# Shaping a minibinder against a dienelactone hydrolase domain

A phenylalanine on a loop of the target offers its aromatic ring to two helices of a 74-residue minibinder. The target is a dienelactone hydrolase domain-containing protein from Actinomycetota. All structures and binding outcomes here are predictions, untested by experiment.

Target: MCYADDARPPAPPVQGPVGEHGDLVLESADGTRFGAFHAHPQAPSNRAMVILPDVRGLHGFYQDLALRWAEAGLHAVAIDYFGRTAGIGDRGEEFPFREHIDKIDFVKVGQDASAAIAWVREHTEATSVFTVGFCFGGAMSWRQAASGDDLAGSIGFYGVPSRVSDVVEDIAAPLLVLAAGQDFTPVAEVEGFADRVRRNGVEVAVHVYPDAPHSFFDKTFAEHRDACADAWHQQLAFVDRHAV

Starting binder: MFDFEKQNISSFLDLLERLLESGDFSLEEIEDLMEAFRKYMEDVIENGEEFKNAMEQDYAAQLLTELYHKAKKR

A model of the two together, with the target as the first chain:
């Protein structure tokens, strides 16, 4: 089964109160309306995170992850991928995502992410904007560092590096790579990608979790609790390092 | 056994989903499917087609990883 509907992101190490949150509708550069979910810390923050989901789009895990980032003190917007193909709607267990995933275009995903980045800059006090993504969204997050959106950095969990190969020379923001050691993509391929990006003078941090599988960032995976805690630490350290 | 010469990535996903739902698989069967998918991905990359079905390919890799770990725990 795909990532189960009962999966939940682990809590950040220090949780602050969440303010405004809920459903959001964004408009892409091509005029397409698409769904998103936003969450904001109660206290002011000059940092934001744009969240790029897995192949199921904006389901409950990513709405909860936006809340987790708000608890961590960042404005958060999680986007959906299926506005063009299915309109605005819920992406829970009833959504037939298999009927839509063959229609997704990388260029359009990047435009949707840019719309979320623009939205957070317009509607919050954020001066540093990051992306984070998972699986498909992990690679899309790294791609967004090549988009000209002036990101402070991009974080990806177990993305496939070949999805980024065509834009690797244009990456202009630091990357964080969080790799699952028990995954289909070889660690050597992930490390080769990082070296390729570093050759252009871009900072890339790589952390491999040798015993962790794909989708390990889930508090219902008790045996991966230490990897989840370290992944939160690495993400927050990366944000602190690269926020302006 | 799955043959990407005769069937497509969508059919591969149908098979993987059925295996997960039924639980009726062996480690050897999953390892054979992983090898078939590796060869498929090599051809996709060699032909410059890694962007065409990217979400389907990523979903397949995720399902294979899950099946593999379930088979290993038996």
């Amino acid at each position: 089964m795909c990532y189960a509907d009962d999966a939940r992101p682990p809590a950040p190490p220090v949780q602050g109160p969440v303010g405004e949150h809920g459903d959001l509708v964004l408009e892409s550069a091509d005029g397409t309306r698409f769904g998103a979910f936003h969450a904001h810390p109660q206290a002011p923050s000059n940092r934001a995170m744009v969240i790029l989901p897995d192949v199921r789009g904006l389901h409950g895990f990513y709405q909860d992850l936006a809340l987790r980032w708000a608890e961590a003190g960042l404005h958060a917007v999680a986007i959906d991928y299926f506005g063009r193909t299915a309109g605005i709607g819920d992406r829970g267990e009833e959504f037939p995502f298999r009927e839509h995933i063959d229609k997704i275009d990388f260029v359009k995903v990047g435009q949707d992410a840019s719309a979320a980045i623009a939205w957070v800059r317009e509607h919050t006090e954020a001066t540093s904007v990051f992306t984070v993504g998972f699986c498909f969204g992990g690679a899309m997050s790294w791609r967004q560092a090549a988009s000209g959106d002036d990101l402070a950095g991009s974080i990806g969990f177990y993305g496939v590096p070949s999805r980024v190969s065509d834009v690797v020379e244009d990456i202009a923001a630091p990357l964080l790579v969080l790799a699952a050691g028990q995954d289909f993509t070889p660690v050597a391929e992930v490390e080769g990608f990082a070296d390729r990006v570093r050759r252009n003078g871009v900072e890339v941090a790589v952390h491999v979790y040798p015993d962790a599988p794909h989708s390990f960032f889930d508090k219902t995976f008790a045996e991966h609790r230490d990897a989840c805690a370290d992944a939160w630490h690495q993400q927050l350290a990366f944000v602190d390092r690269h926020a302006v | 056994m799955f043959d990407f010469e005769k069937q497509n990535i969508s059919s591969f996903l149908d098979l993987l989903e059925r295996l997960l739902e039924s639980g009726d698989f062996s480690l050897e069967e999953i390892e054979d499917l992983m090898e078939a998918f590796r060869k498929y991905m090599e051809d996709v990359i060699e032909n410059g087609e890694e962007f065409k079905n990217a979400m389907e390919q990523d979903y397949a890799a995720q399902l294979l990883t899950e099946l593999y770990h379930k088979a290993k725990k038996r």

That ring is target Phe184. Each step mutates the working design, the best binder so far, and is judged against it.

## Step 1

Problem: Helix 1's Glu17 forms a salt bridge with target Arg98, and helix 3's Leu63 touches target Met1. What do Glu17Ile and Leu63His do?

Solution: The variant is expected to be a weaker binder. Ile17 still meets Arg98 but cannot pair with its charge, and His63 only grazes Met1. Either loss could matter.

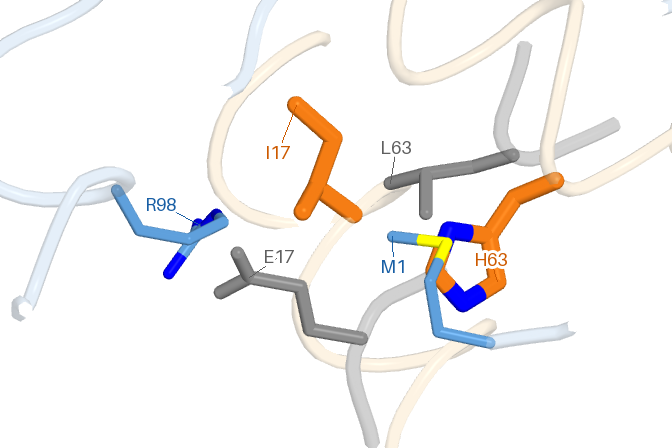
Glu17Ile and Leu63His near target Met1 and Arg98, with old side chains gray, new ones orange and target residues blue. Dashes in these pictures mark polar contacts in a single prediction; a bond that most other predictions lack is treated as absent in the text.

## Step 2

Problem: In helix 3, Ala54 contacts target Phe106 and Arg163, and Gln62 contacts target His214. How do Ala54Ile and Gln62Ala fare?

Solution: Predicted binding hardly changes. Ile54 keeps both neighbors but loses a backbone hydrogen bond to Arg163, while Ala62 touches target Cys2. Neither mutation is kept.

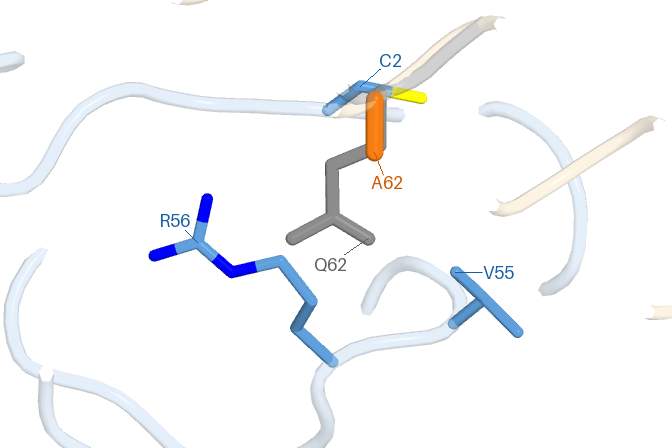
Gln62Ala with target Cys2, Val55 and Arg56.

## Step 3

Problem: Binder loop residue Phe51 rests against target Phe106, Arg163 and Asp166, near binder Ala54. What follows from Phe51Gln and Ala54Leu?

Solution: The pair is computed to be unfavorable. Gln51 only brushes these residues, and Leu54 loses the backbone bond to Arg163. The patch may fit less snugly.

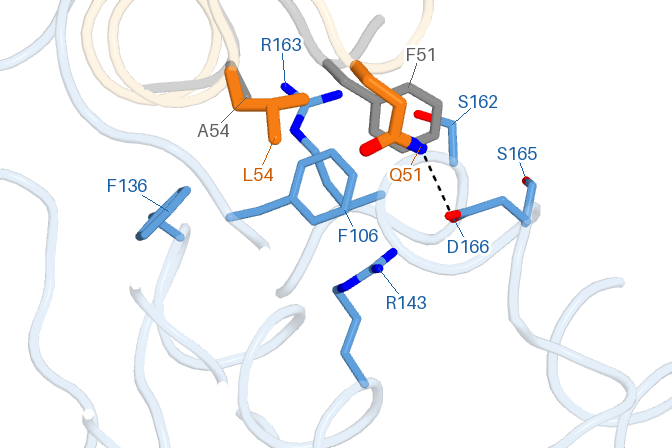
Phe51Gln and Ala54Leu around target Phe106, Arg163 and Asp166.

## Step 4

Problem: Helix 2's Ile45 skims target Ser162, while helix 3's His69 touches target Pro213 and hydrogen-bonds to target Gln182's backbone. What about Ile45Glu with His69Gln?

Solution: The effect is computed to be roughly neutral, and the working design stays. Glu45 bonds to Ser162 but approaches negatively charged target Glu189, perhaps cancelling the gain. Gln69 retains little contact.

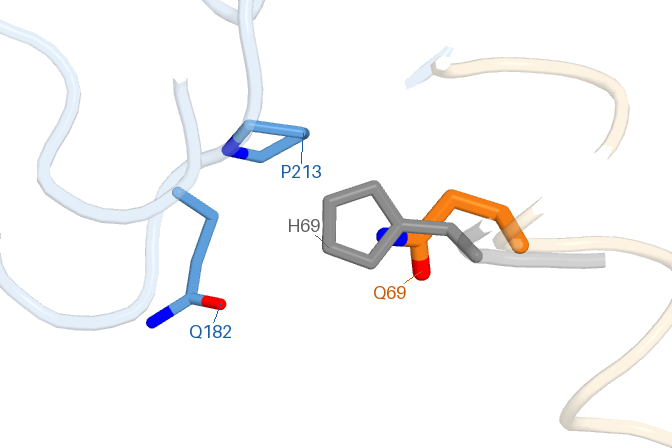
His69Gln with target Gln182 and Pro213.

## Step 5

Problem: Helix 3's Gln57 hydrogen-bonds to target Arg163, and Gln62 lies against target His214. What happens with Gln57Arg and Gln62Asp?

Solution: Expected binding stays about level, so neither is adopted. Asp62 bonds to His214 and the backbone of target Met1 and Cys2, but Arg57 puts positive charge beside Arg163. These effects may offset each other.

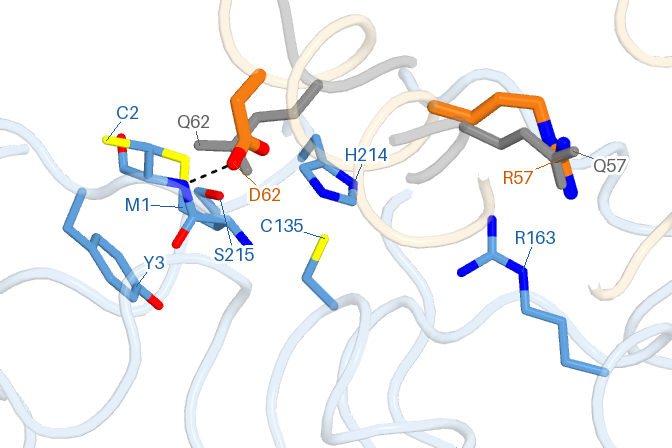
Gln62Asp and Gln57Arg with target Met1, Cys2, Arg163 and His214.

## Step 6

Problem: Helix 1's Leu13 leans on target Arg98, and binder loop residue Glu50 has a backbone hydrogen bond with target Arg163. How do Leu13Phe and Glu50Arg compare?

Solution: A weaker binder is expected. Phe13 additionally reaches target Ile101, and Arg50 trades the Arg163 bond for bonds to target Ser162 and Ser165. Reversing charge near an arginine may be costly.

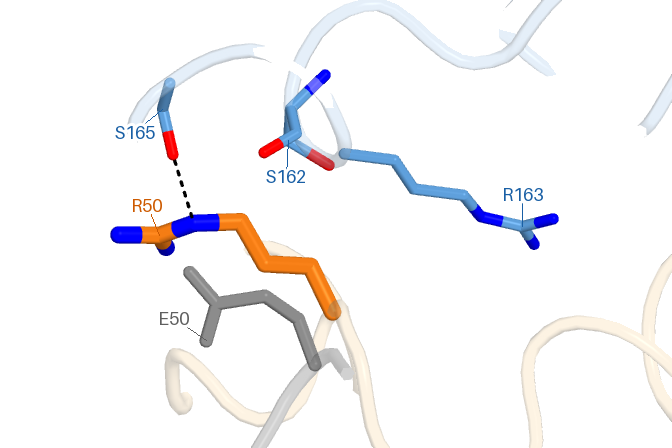
Glu50Arg with target Ser162, Arg163 and Ser165.

## Step 7

Problem: Binder Gln57 bonds to target Arg163, and binder His69 to target Gln182. What comes of Gln57Val with His69Gln?

Solution: This variant is expected to be a stronger binder and becomes the working design. Both hydrogen bonds vanish, while binder Met41 gains contact with target Phe184. Valine may let the helices settle differently, but the contacts offer no clear explanation.

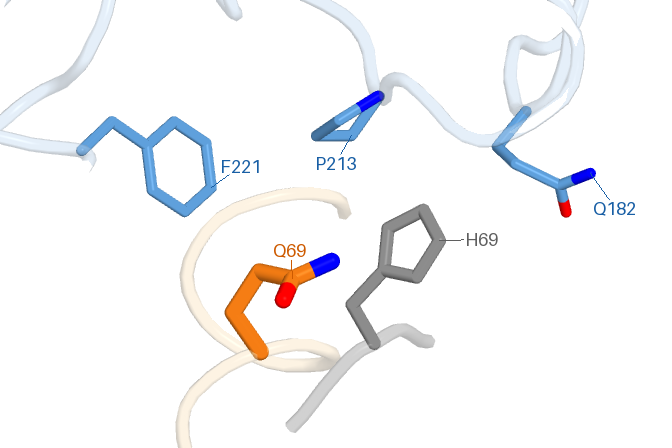
His69Gln with target Gln182, Pro213 and Phe221.

## Step 8

Problem: Helix 3's Asp58 pairs with target Arg163 and bonds to target Phe136's backbone, while Thr65 touches target His214. What do Asp58Tyr and Thr65Ile bring?

Solution: They are computed to be strongly unfavorable. Ile65 keeps His214, and Tyr58 reaches target Val55 and Val160 but loses both polar interactions. Added packing probably cannot replace a well-placed carboxylate.

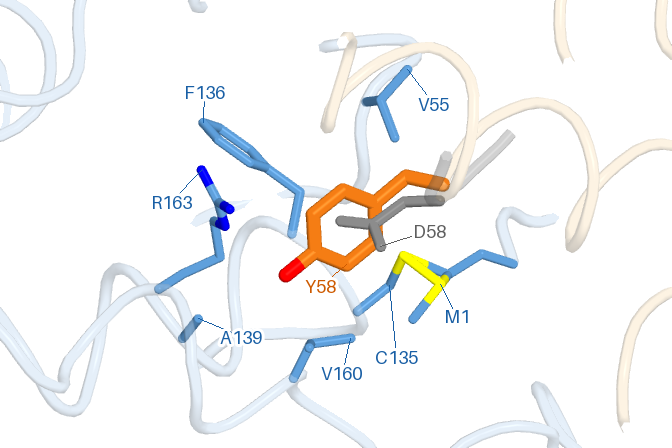
Asp58Tyr among target Val55, Cys135, Phe136, Val160 and Arg163.

## Step 9

Problem: Binder Leu13 contacts target Arg98, and binder Ile45 now rests on target Ser162. How do Leu13Phe and Ile45Leu perform?

Solution: Expect a weaker binder. Phe13 again reaches target Ile101, and Leu45 shifts to target Glu189. Binder Glu50 and Phe51 lose contacts, suggesting a displaced loop.

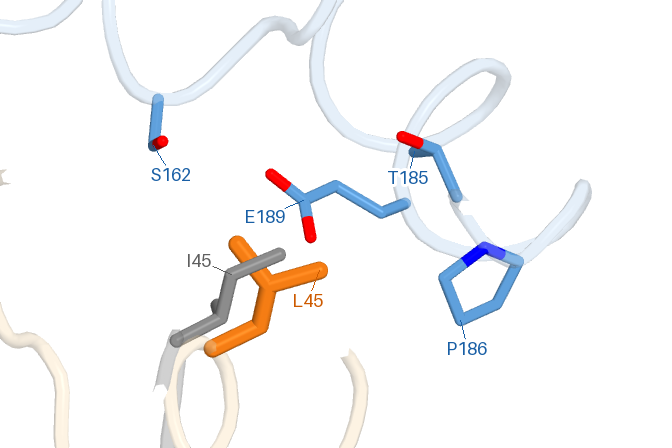
Ile45Leu with target Ser162 and Glu189.

## Step 10

Problem: Helix 1's Leu20 has no lasting target contact, whereas helix 2's Phe37 meets target Phe184. What results from Leu20Val and Phe37Ala?

Solution: The change is computed to be unfavorable. Val20 remains off the target and Ala37 still touches Phe184, but binder Asp58 loses its bond to target Phe136. Smaller side chains may support the helices less well.

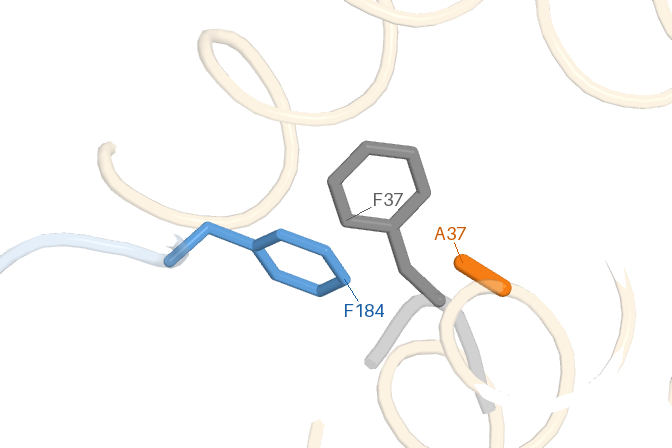
Phe37Ala beside target Phe184.

## Step 11

Problem: Binder Phe37 contacts target Phe184, and binder Gln62 now touches target Cys135 and bonds to target Met1's backbone. What about Phe37Leu with Gln62Glu?

Solution: The result is expected to be a weaker binder. Leu37 keeps Phe184, and Glu62 adds bonds to target Cys2 and His214. Yet binder Asp58 again loses its bond to target Phe136, hinting that the ring at 37 helps position helix 3.

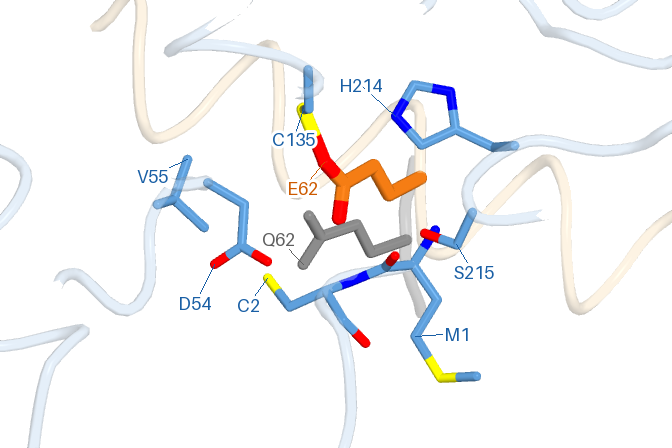
Gln62Glu with target Met1, Cys2, Cys135 and His214.

## Step 12

Problem: Helix 2's Met34 lies on target Phe184, and binder Thr65 on target His214. What do Met34Phe and Thr65Tyr do?

Solution: A much weaker binder is expected. Phe34 keeps Phe184, Tyr65 turns to bond with target Gln182 and Asp183, and binder Leu64 leaves Phe184. The added rings may crowd this loop.

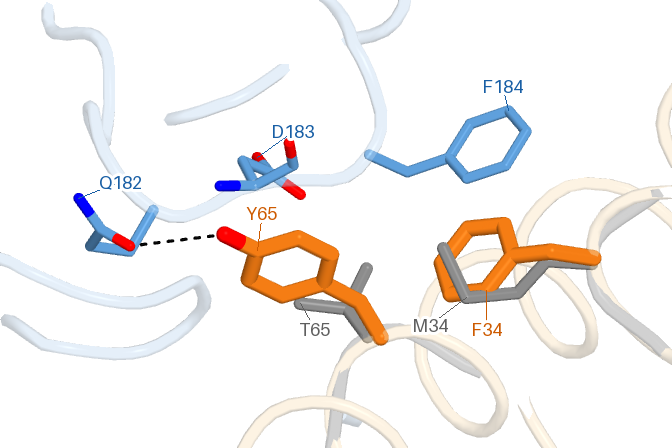
Thr65Tyr and Met34Phe with target Gln182, Asp183 and Phe184.

## Step 13

Problem: Helix 3's Leu64 contacts target Phe184, next to Thr65 on target His214. How do Leu64Tyr and Thr65Val fare?

Solution: Together they are computed to be highly unfavorable. Val65 keeps His214 but lacks threonine's hydroxyl, and Tyr64 makes no stable target contact. Tyrosine may not fit leucine's space.

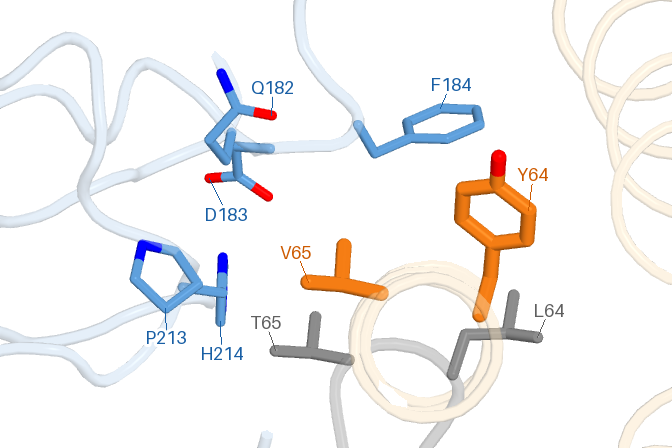
Thr65Val and Leu64Tyr near target Phe184 and His214.

## Step 14

Problem: Binder Phe51 touches target Phe106, Arg163 and Asp166, and binder Leu64 touches target Phe184. What follows from Phe51Met and Leu64Ala?

Solution: This pairing is computed to be unfavorable. Met51 loses Asp166, and Ala64 offers Phe184 less nonpolar surface. Either could contribute.

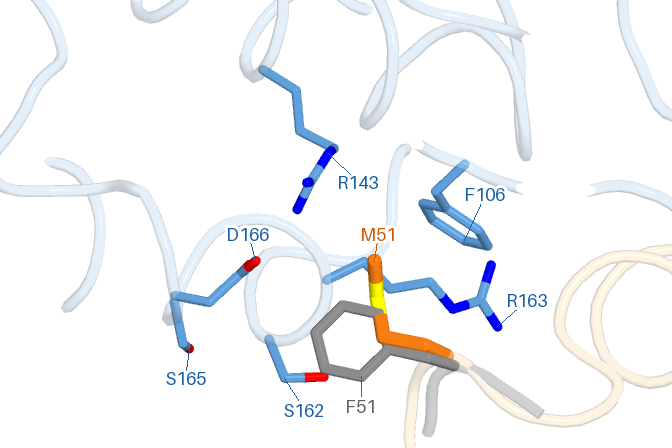
Phe51Met with target Phe106, Arg163 and Asp166.

## Step 15

Problem: Binder Phe51 sits by target Phe106, Arg163 and Asp166, and binder Gln62 by target Met1 and Cys135. What happens with Phe51Gln and Gln62Met?

Solution: A stronger binder is expected, and both mutations join the working design. Gln51 keeps Phe106 and hydrogen-bonds to Asp166, unlike in step 3, where it accompanied Leu54. Met62 nestles among target Cys2, Tyr3, Asp54, Val55 and Cys135, which plausibly suit a flexible nonpolar chain. Neither mutation can be credited alone.

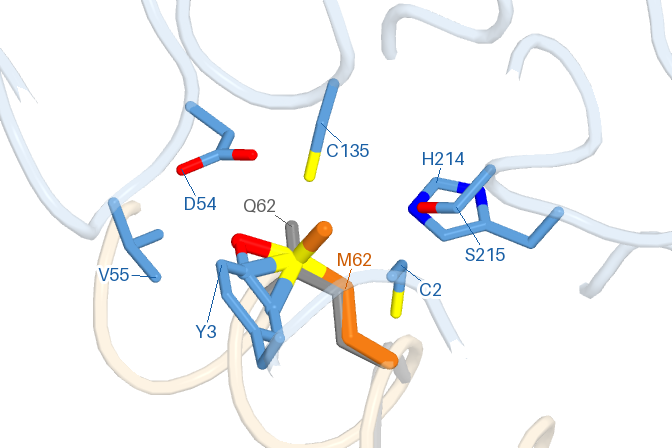
Gln62Met among target Cys2, Tyr3, Asp54, Val55 and Cys135.

## Step 16

Problem: Binder Glu17 pairs with target Arg98, and helix 3's Ala61 touches target Phe184. What do Glu17Arg and Ala61Pro bring?

Solution: The variant is expected to be a far weaker binder. Arg17 replaces attraction with like charges. Pro61 keeps Phe184 and reaches target His214, but proline cannot donate a backbone hydrogen bond and probably distorts the helix.

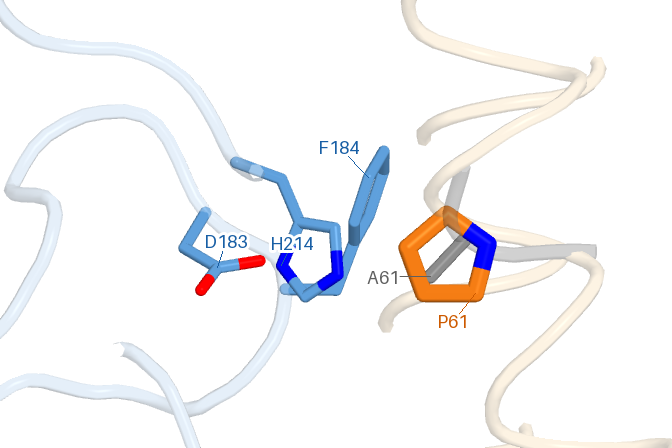
Ala61Pro with target Asp183, Phe184 and His214.

## Step 17

Problem: Binder Ala54 fits against target Phe106, Phe136 and Arg163, and binder Leu64 against target Phe184. What comes of Ala54Val and Leu64Pro?

Solution: They are computed to be severely unfavorable. No reliable bound arrangement emerges, so new contacts cannot be read. Proline disrupting helix 3 is a plausible cause.

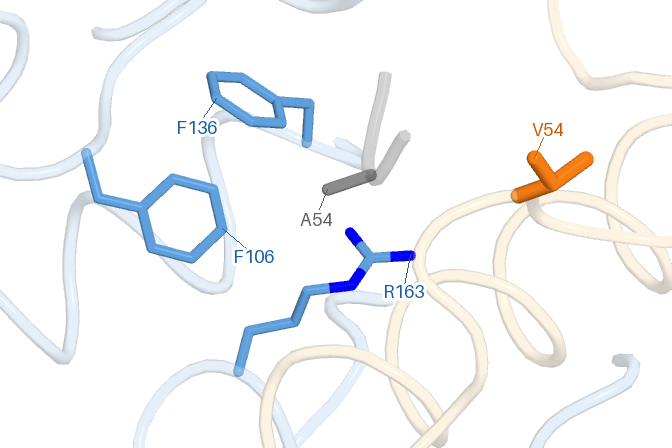
Ala54Val near target Phe106, Phe136 and Arg163, overlaid on the working design's pose.

## What this target wants

The best design comes from step 15 and carries Phe51Gln, Gln57Val, Gln62Met and His69Gln. It is expected to be a much stronger binder than the start, with a confidently modelled interface.

Final binder: MFDFEKQNISSFLDLLERLLESGDFSLEEIEDLMEAFRKYMEDVIENGEEQKNAMEVDYAAMLLTELYQKAKKR

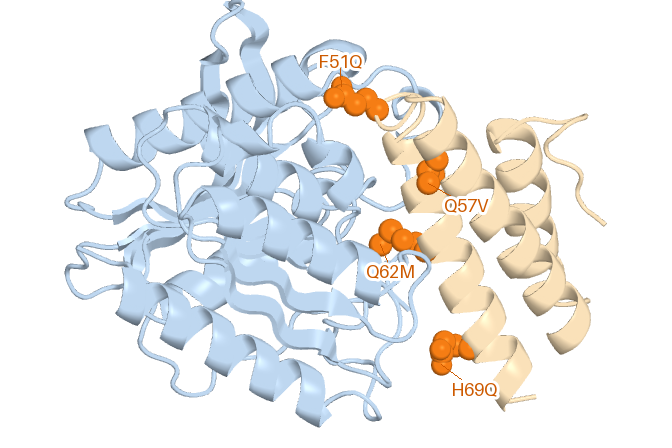
The final complex, with the target pale blue, the binder pale orange and mutated side chains as orange spheres.

Because mutations came in pairs, single-position preferences are inferences. The predictions favor acidic binder residues facing the target's arginines: Asp14 and Glu17 at Arg98, and Asp58 at Arg163. They also favor nonpolar cover for target Phe184, supplied by binder Met34, Phe37, Met41, Ala61 and Leu64.

Binder Met55 and Tyr59, never varied, pack around target Val55 and Ile101. The favored design combines them with small Ala54, Val57, a glutamine at 51 bonding to target Asp166, methionine at 62 and threonine at 65.

The predictions discourage prolines in helix 3, positive charge facing the target's arginines, and shrinking or enlarging the side chains around target Phe184. Extra hydrogen bonds alone are no assurance of stronger predicted binding.